Editing a nanobody against an MGMT family protein from Pyrodictiaceae

Target sequence (possibly one domain of the protein): MGELDRPYKRKENLIDELVYTIVQLIPIGYTVTYKAIAELLCMHPRRVALALRRNIKPIIVPCHRVVGTRSLGGYTPANVGFKEKLLQLEGALTRSRKLLKRINSAKQLMELIFNCKGRNCIVIDDH

Starting nanobody, numbered sequentially along the chain: QVQLQESGGGLVQAGGSLRLSCAASGNILGLLLTGWYRQAPGKEREFVAAIVGFSNIFYADSVKGRFTISRDNAKNTVYLQMNSLKPEDTAVYYCASGARIYWGQGTQVTVSS

Structure prediction before any mutation:
Amino acid sequence: MGELDRPYKRKENLIDELVYTIVQLIPIGYTVTYKAIAELLCMHPRRVALALRRNIKPIIVPCHRVVGTRSLGGYTPANVGFKEKLLQLEGALTRSRKLLKRINSAKQLMELIFNCKGRNCIVIDDH
Amino acid sequence: QVQLQESGGGLVQAGGSLRLSCAASGNILGLLLTGWYRQAPGKEREFVAAIVGFSNIFYADSVKGRFTISRDNAKNTVYLQMNSLKPEDTAVYYCASGARIYWGQGTQVTVSS
């Protein structure tokens, strides 16, 4: 029997997948804090940051949209300068470095990811 | 692939109760981000209730106090207990996993006055 059957490894993968799922639901033009995700999932912000550092699919999981409370935070696929440029291109960050639609609470985040009526964060194909 | 199957819908008189079930097939770790939505004819799909992570539960204002969401991890099933039903609760109810990434086919709930 291998190490793959240990319950702690499965729980760590589940936590990472929860974080990635939430991040995939952040629309262009928005940012979400590590704190808001951590509050929604009842865990420490450091654990959210760890999951994002372990993200091997940065195109699909847009971890650049996750920011600190007082700073942009890091960006493991590249650097914070590149993260800044991505956020500016998406319209989430102004040229004066102000975040426009920053989500910083579990309530706001829940409303964003579950109640995205009429917004681009809901992937509903009306074909 | 994740497949979700809703059940428990039907016709009920106003003031009545129904319990909806959302059974997941396969290894669904995303049930920790499971929600119920509903769509009435001619209206947009709207949020009803969600259970997030291990214990966080959220309700739309219109159902708070009347509906209860719960999860049975052993059965990979999420429930929506609907009490004090009103005609305006008439809709197709959808279960979604991963918040809104994987969807069931829906179950019709009709509340007659």

The site is a largely hydrophobic, helical surface. The binder's CDR1 leucines cover target L14, L18, T21 and I22, CDR2 reaches target L40 and M110, and CDR3 rests against target L25. Binder Y37, F47, A50, V52 and A99 gather around target F114. Every structure and every gain, loss or tie below is computed rather than measured. Each round edits the parent sequence, meaning the best design so far, and is compared with it.

Round 1. My guess from the modelling is that N56V with I101L leaves binding about unchanged. In CDR2, valine trades asparagine's hydrogen bond to the target L40 backbone for nonpolar contact with that residue. In CDR3, leucine meets target L25 just as isoleucine does. Binder F54 also picks up target K11. Neither edit is kept.

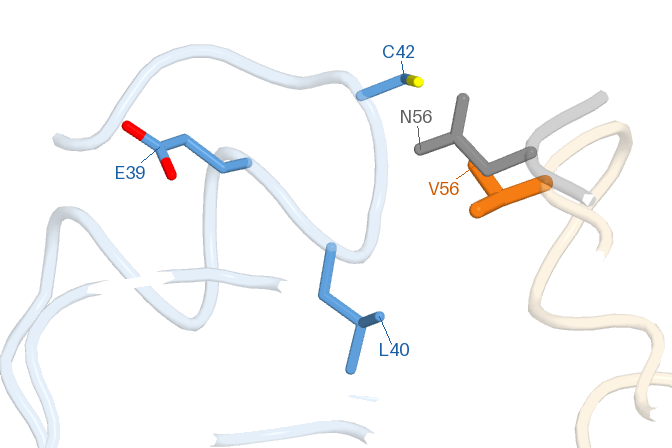
N56V near target E39, L40 and C42, with the old side chain gray, the new one orange and target residues blue. The close-ups each come from a single predicted structure, whose polar contacts are dashed; only those that persist from model to model count as bonds in the text.

Round 2. L33Y is predicted to render the binder far less potent at binding the target. The original CDR1 leucine nestles among target L18, T21 and I22, whereas the tyrosine variant cannot be placed reliably. A bulky ring with a polar tip probably overfills this aliphatic patch, and L33 stays.

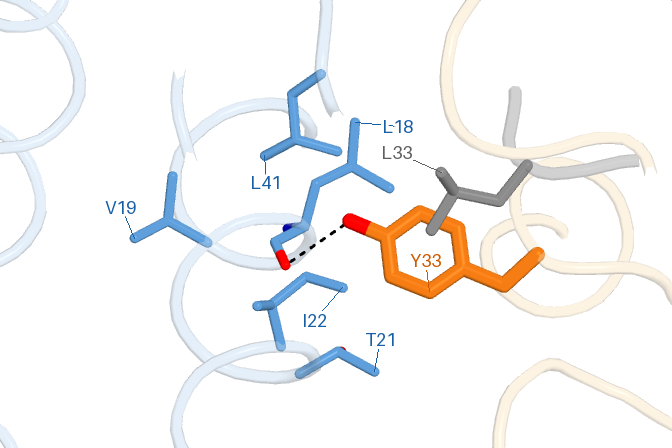
L33Y with target L18, V19, T21, I22 and L41.

Round 3. The computed verdict on L32I, A99I and R100P is greatly reduced binding. In the parent sequence, L32 lies against target L14 and L18, A99 against F114, and R100 against L25 while hydrogen-bonding to the I113 backbone. The variant has no trustworthy bound structure. Proline cannot donate that bond and isoleucine may crowd position 99, but the blame cannot be divided.

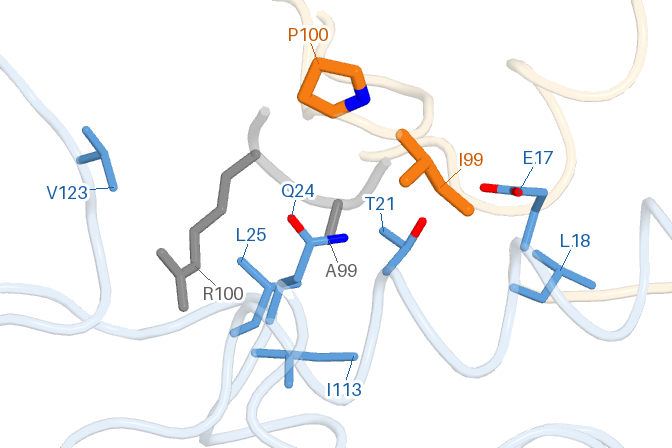
R100P and A99I laid onto the earlier pose, with target residues including T21, L25 and I113.

Round 4. I expect N56R with I57T to strengthen binding. The long arginine replaces the hydrogen bond to the target L40 backbone with one to the E39 backbone and also lies along C42. Neither residue at neighboring position 57 holds a steady contact, and binder F54 again gains target K11. Arginine looks the likelier contributor, though it is not isolated. Both edits enter the parent sequence.

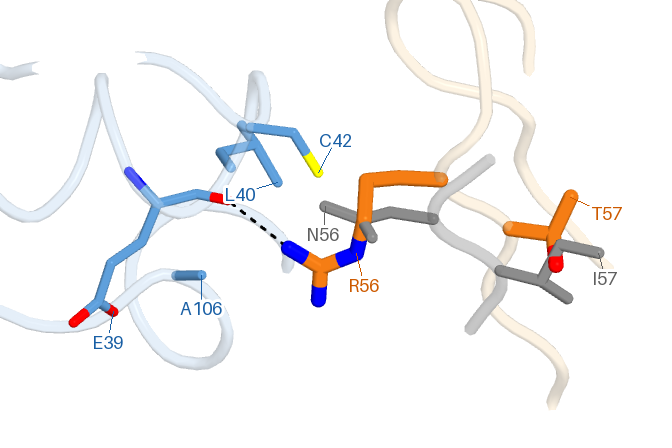
N56R and I57T with target E39, L40, C42 and A106.

Round 5. G35Y renders the binder less potent in the prediction. This CDR1 glycine only grazes target F114, and tyrosine makes real contact, but the binder shifts. Binder L33 loses target L18, V52 loses L40, and A99 moves from F114 to L25. A new hydrogen bond from binder R56 to the target L40 backbone does not compensate. Glycine is retained, and probably leaves room that F114 needs.

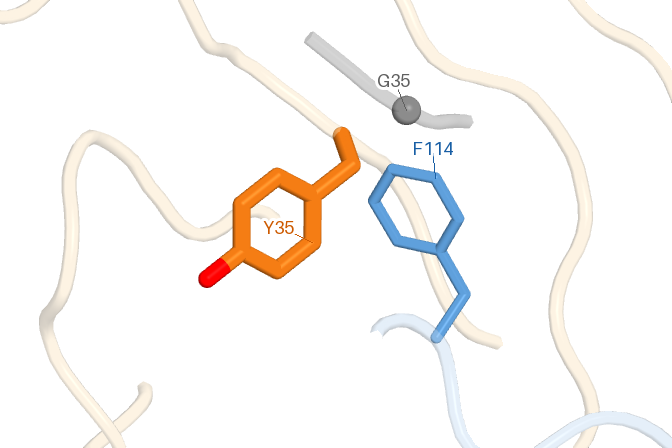
G35Y beside target F114.

Round 6. The predicted verdict on G98Y is improved binding. This CDR3 glycine hardly reaches target T21 and L25, while tyrosine settles against T21, and binder F54 gains target L14. Here the ring seems to fill available space without displacing existing contacts. Y98 joins the parent sequence.

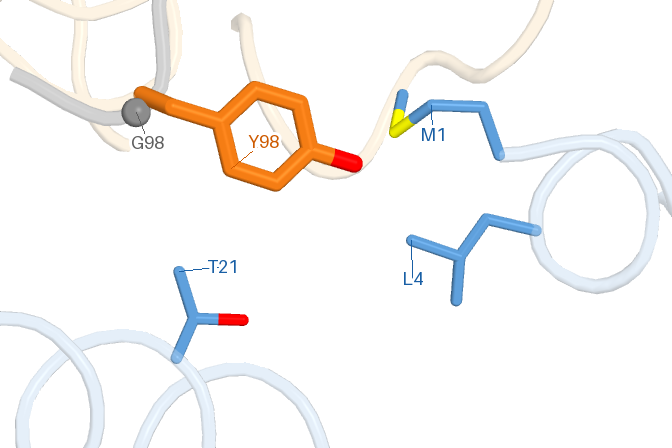
G98Y with target M1, L4 and T21.

Round 7. My guess is that S55R leaves predicted binding about where it is. Neither serine nor arginine at this CDR2 position engages the target consistently, so the added charge has no evident partner. Binder R100 also loses its contact with target N115. The parent sequence stands.

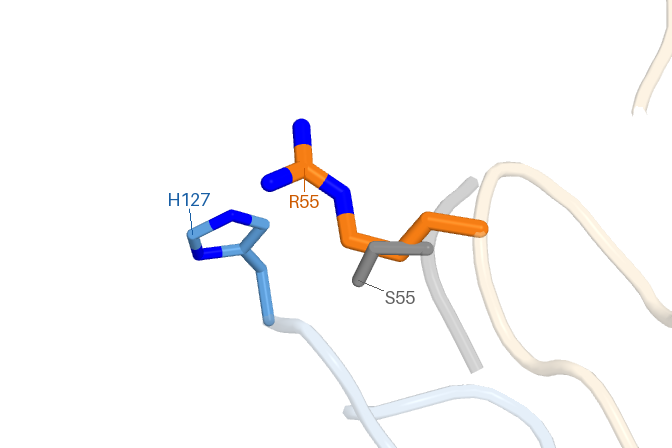
S55R near target H127.

Round 8. F54Y with R56G is expected to make the binder less potent. In CDR2, F54 rests on target K11, L14 and I15, which tyrosine only brushes. Glycine gives up arginine's hydrogen bond to the target E39 backbone and retains just a trace of the C42 contact. Either loss could account for the decline, and both edits are dropped.

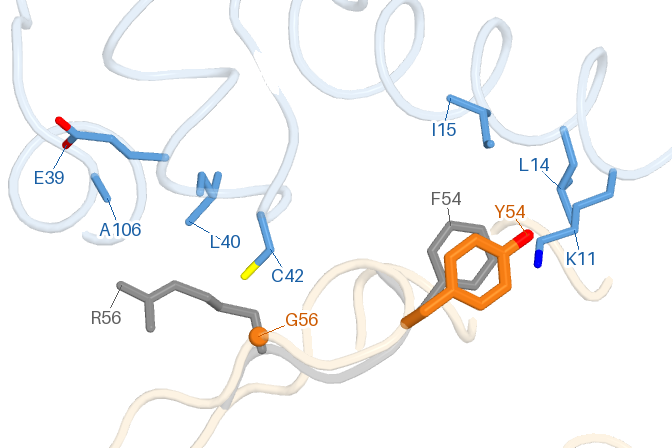
F54Y and R56G with target residues including K11, L14, I15, E39 and C42.

Round 9. The modelled verdict on F54R with R56G is sharply reduced binding. Neither new residue holds the target, and the binder changes position, with its L29 gaining target L14. Since R56G is shared with round 8, the steeper fall points to arginine at 54. A positive charge plausibly suits neither the nonpolar target L14 and I15 nor nearby K11.

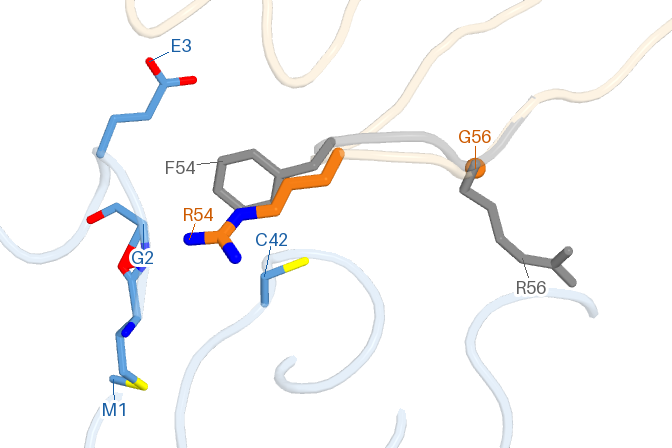
F54R and R56G with the old binder laid onto the new pose, showing target M1, G2, E3 and C42.

Round 10. I predict that R56I, Y98W and R100L together weaken binding severely. No dependable complex emerges. The edits remove R56's hydrogen bond to target E39, enlarge the ring on target T21, and strip R100 of its hydrogen bond to I113 and salt bridge with D126. Losing these polar anchors may matter, but no single cause is established.

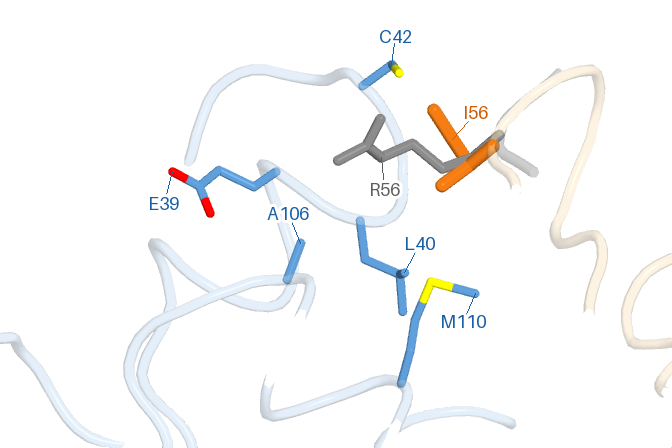
R56I with target E39, L40, C42, A106 and M110.

Round 11. A50D with F54L renders the binder far less potent by calculation. In the parent sequence, A50 in CDR2 touches target F114 and F54 covers K11, L14 and I15. The variant finds no convincing placement. Burying a carboxylate against F114 is my main suspect, although the smaller leucine could contribute.

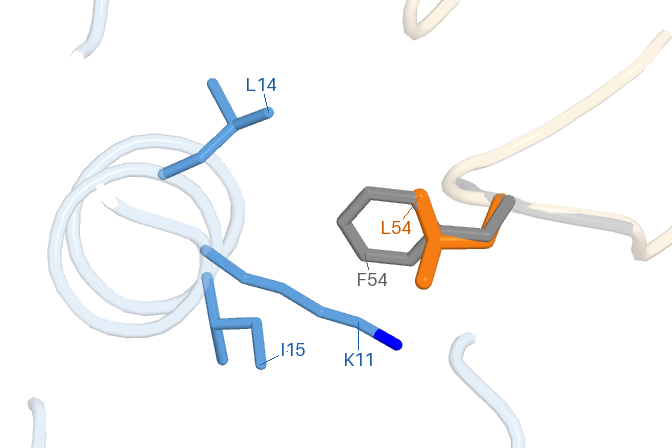
F54L laid onto the earlier pose, with target K11, L14 and I15.

Round 12. The computed verdict on F58W is essentially unchanged binding. Phenylalanine in CDR2 contacts target L40 and M110, and tryptophan extends this to A106, K107 and V123. Binder D61 gains target I122, while R100 loses N115. The wider footprint brings no clear advantage here, and the edit is not adopted.

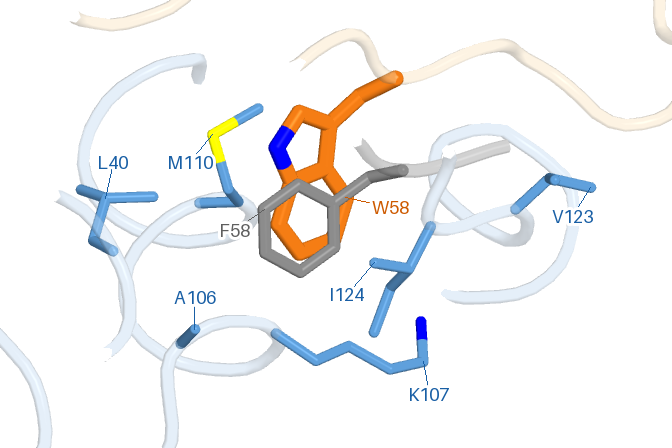
F58W with target L40, A106, K107, M110, V123 and I124.

Round 13. My guess from the model is that N27G, F58L and I101L weaken binding. Position 27 in CDR1 has no lasting contact either way, and L101 still meets target L25. Leucine at 58 touches target M110 and V123 but loses L40. That is the most visible cost, though glycine could also loosen CDR1. None is kept.

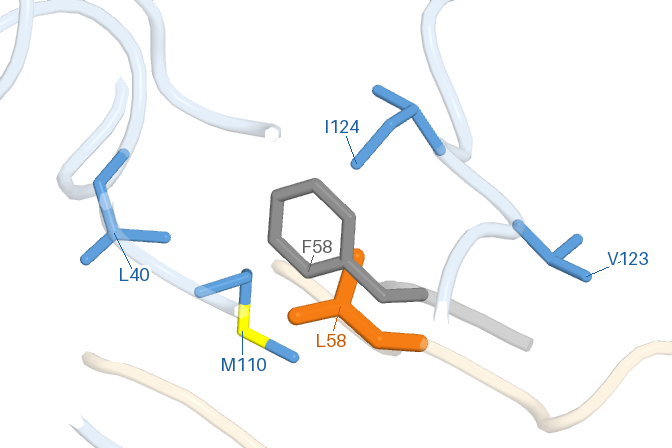
F58L with target L40, M110, V123 and I124.

Round 14. S55R, F58W and R100Q are predicted to render the binder more potent. R55 skims target C42 and D126, and W58 spans target L40, A106, K107, M110, C121 and V123. Q100 gives up arginine's contacts with target N115 and D126, but preserves the hydrogen bond to the I113 backbone and leans on F114. Binder L33 gains target F114, V52 gains M110, and R56 gains V123. S55R and F58W are each neutral alone, so the benefit may come from glutamine or from the combination. All three enter the parent sequence.

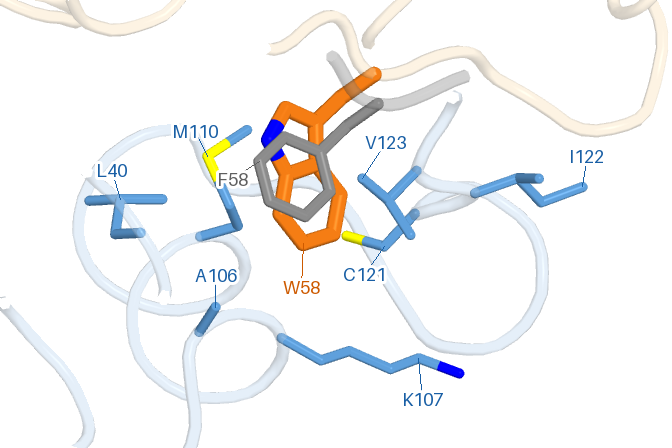
F58W with target residues including L40, K107, M110, C121 and V123.

Round 15. The predicted verdict on W58M, Y59P and Q100R is reduced binding. Methionine retains only target K107 and M110. Y59 in CDR2 pairs backbone to backbone with target I122 and rests on I124. Proline loses both, as might be expected of a residue without a backbone NH. R100 hydrogen-bonds to the backbones of target L25 and I113, but the binder shifts, its F47 leaving target M110 and its R56 trading C42 and V123 for L40. The edits are discarded.

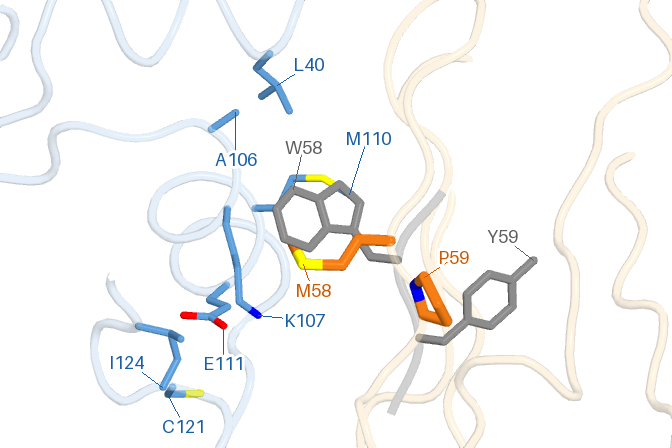
W58M and Y59P with target residues including L40, K107, M110 and I124.

Round 16. I expect L29W with L33T to weaken binding greatly. In CDR1, tryptophan at 29 keeps target E17 but swaps L18 for L14. Threonine at 33 holds only target T21, losing L18, I22 and F114, and more distant contacts with target N120, C121 and V123 disappear too. Threonine is probably too short and polar for this patch, though tryptophan may share the blame.

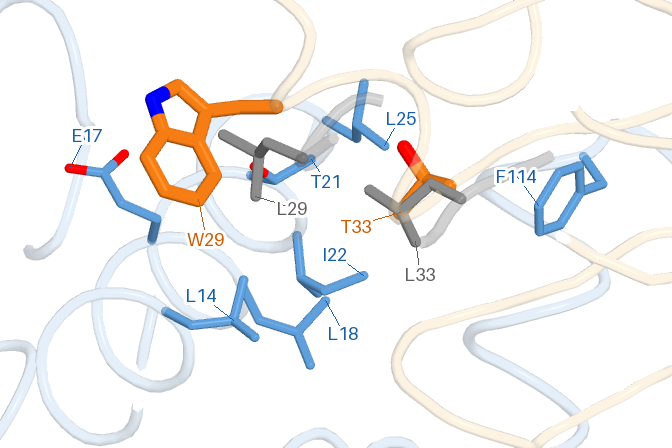
L33T and L29W with target residues including L14, E17, L18, T21, I22 and F114.

Round 17. T34M with I101K renders the binder neither more nor less potent, as far as the prediction can tell. Position 34 in CDR1 is only marginally in touch with target F114 before and after. Lysine gives up isoleucine's contact with target L25, which suggests that contact is dispensable. The parent sequence is unchanged.

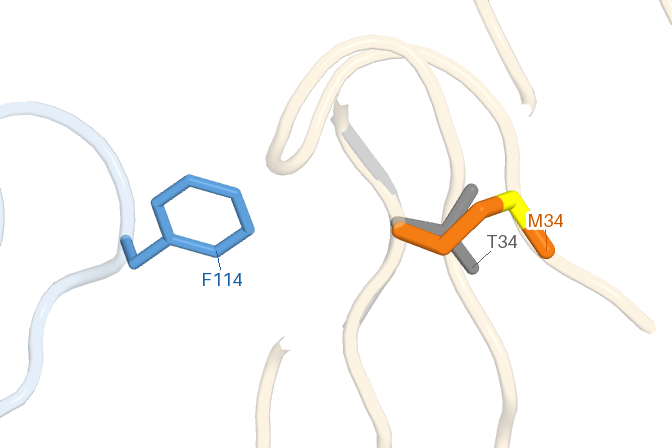
T34M beside target F114.

Round 18. The modelled verdict on T34V, R55S and W58F is reduced binding. Valine stays at the fringe of target F114, serine loses arginine's faint contacts, and phenylalanine gives up target A106, K107 and C121. Binder L33 loses target F114, R56 loses V123, and T57 loses its backbone pairing with I124. R55 and W58 may therefore help alongside Q100, but T34V clouds that inference.

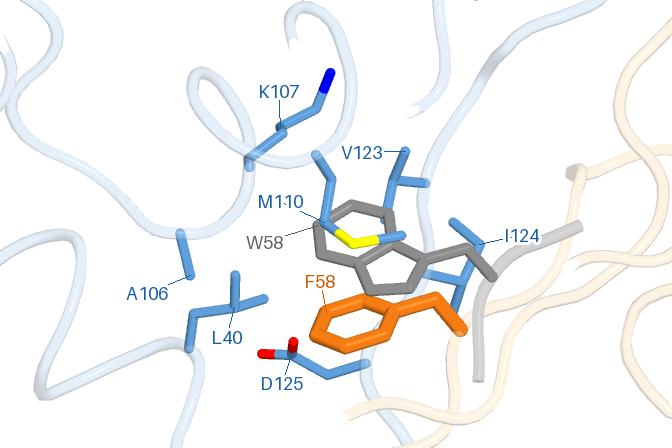
W58F with target residues including L40, A106, K107, M110 and V123.

Round 19. My guess is that T34M alone weakens predicted binding. Methionine, like threonine, scarcely meets target F114, and the hydrogen bond between binder D61 and target N120 is lost. The local contacts explain neither the decline nor its absence alongside I101K in round 17. T34 stays.

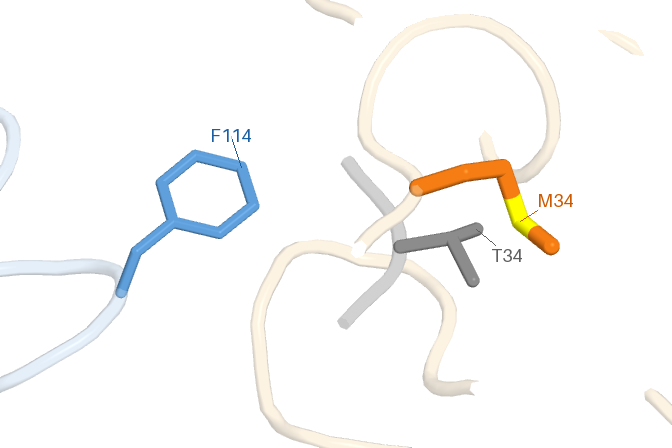
T34M on its own, next to target F114.

The best design is the one from round 14. It carries S55R, N56R, I57T, F58W, G98Y and R100Q, has a confidently modelled interface, and is predicted to bind far better than the starting nanobody.

Final sequence: QVQLQESGGGLVQAGGSLRLSCAASGNILGLLLTGWYRQAPGKEREFVAAIVGFRRTWYADSVKGRFTISRDNAKNTVYLQMNSLKPEDTAVYYCASYAQIYWGQGTQVTVSS

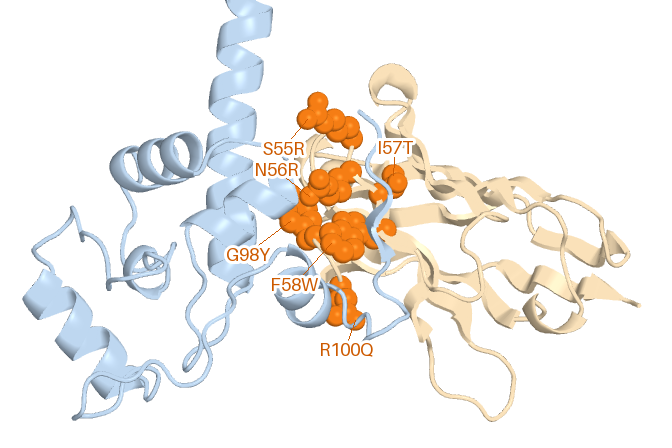
The final complex, with the target pale blue, the binder pale orange and side chains that differ from the start as orange spheres.

The predictions favor a binder that encloses target F114 without crowding it: small G35, A50 and A99, hydrophobic F47 and V52, and Y37 hydrogen-bonding to its backbone. On the helix bearing target L14 to T21, they favor the CDR1 leucines, especially L33, with phenylalanine at 54 and tyrosine at 98.

They also favor polar side chains that reach the target's backbone, with arginine at 56 for E39 and glutamine at 100 for I113. In the final model, R56 also forms a salt bridge with target D125. Position 58 suits a large aromatic over target L40 and M110, with tryptophan preferred in the company of R55 and Q100. Binder T57 and Y59 pair with the target's I122 to I124 strand, and framework D61 adds a salt bridge with target R119.

The designs predicted to suffer have tyrosine at 33 or 35, methionine alone at 34 or, among combined edits, a charge at 50 or 54, threonine at 33, glycine at 56, a nonaromatic residue at 58, or proline at 59 or 100. Position 101 appears more forgiving.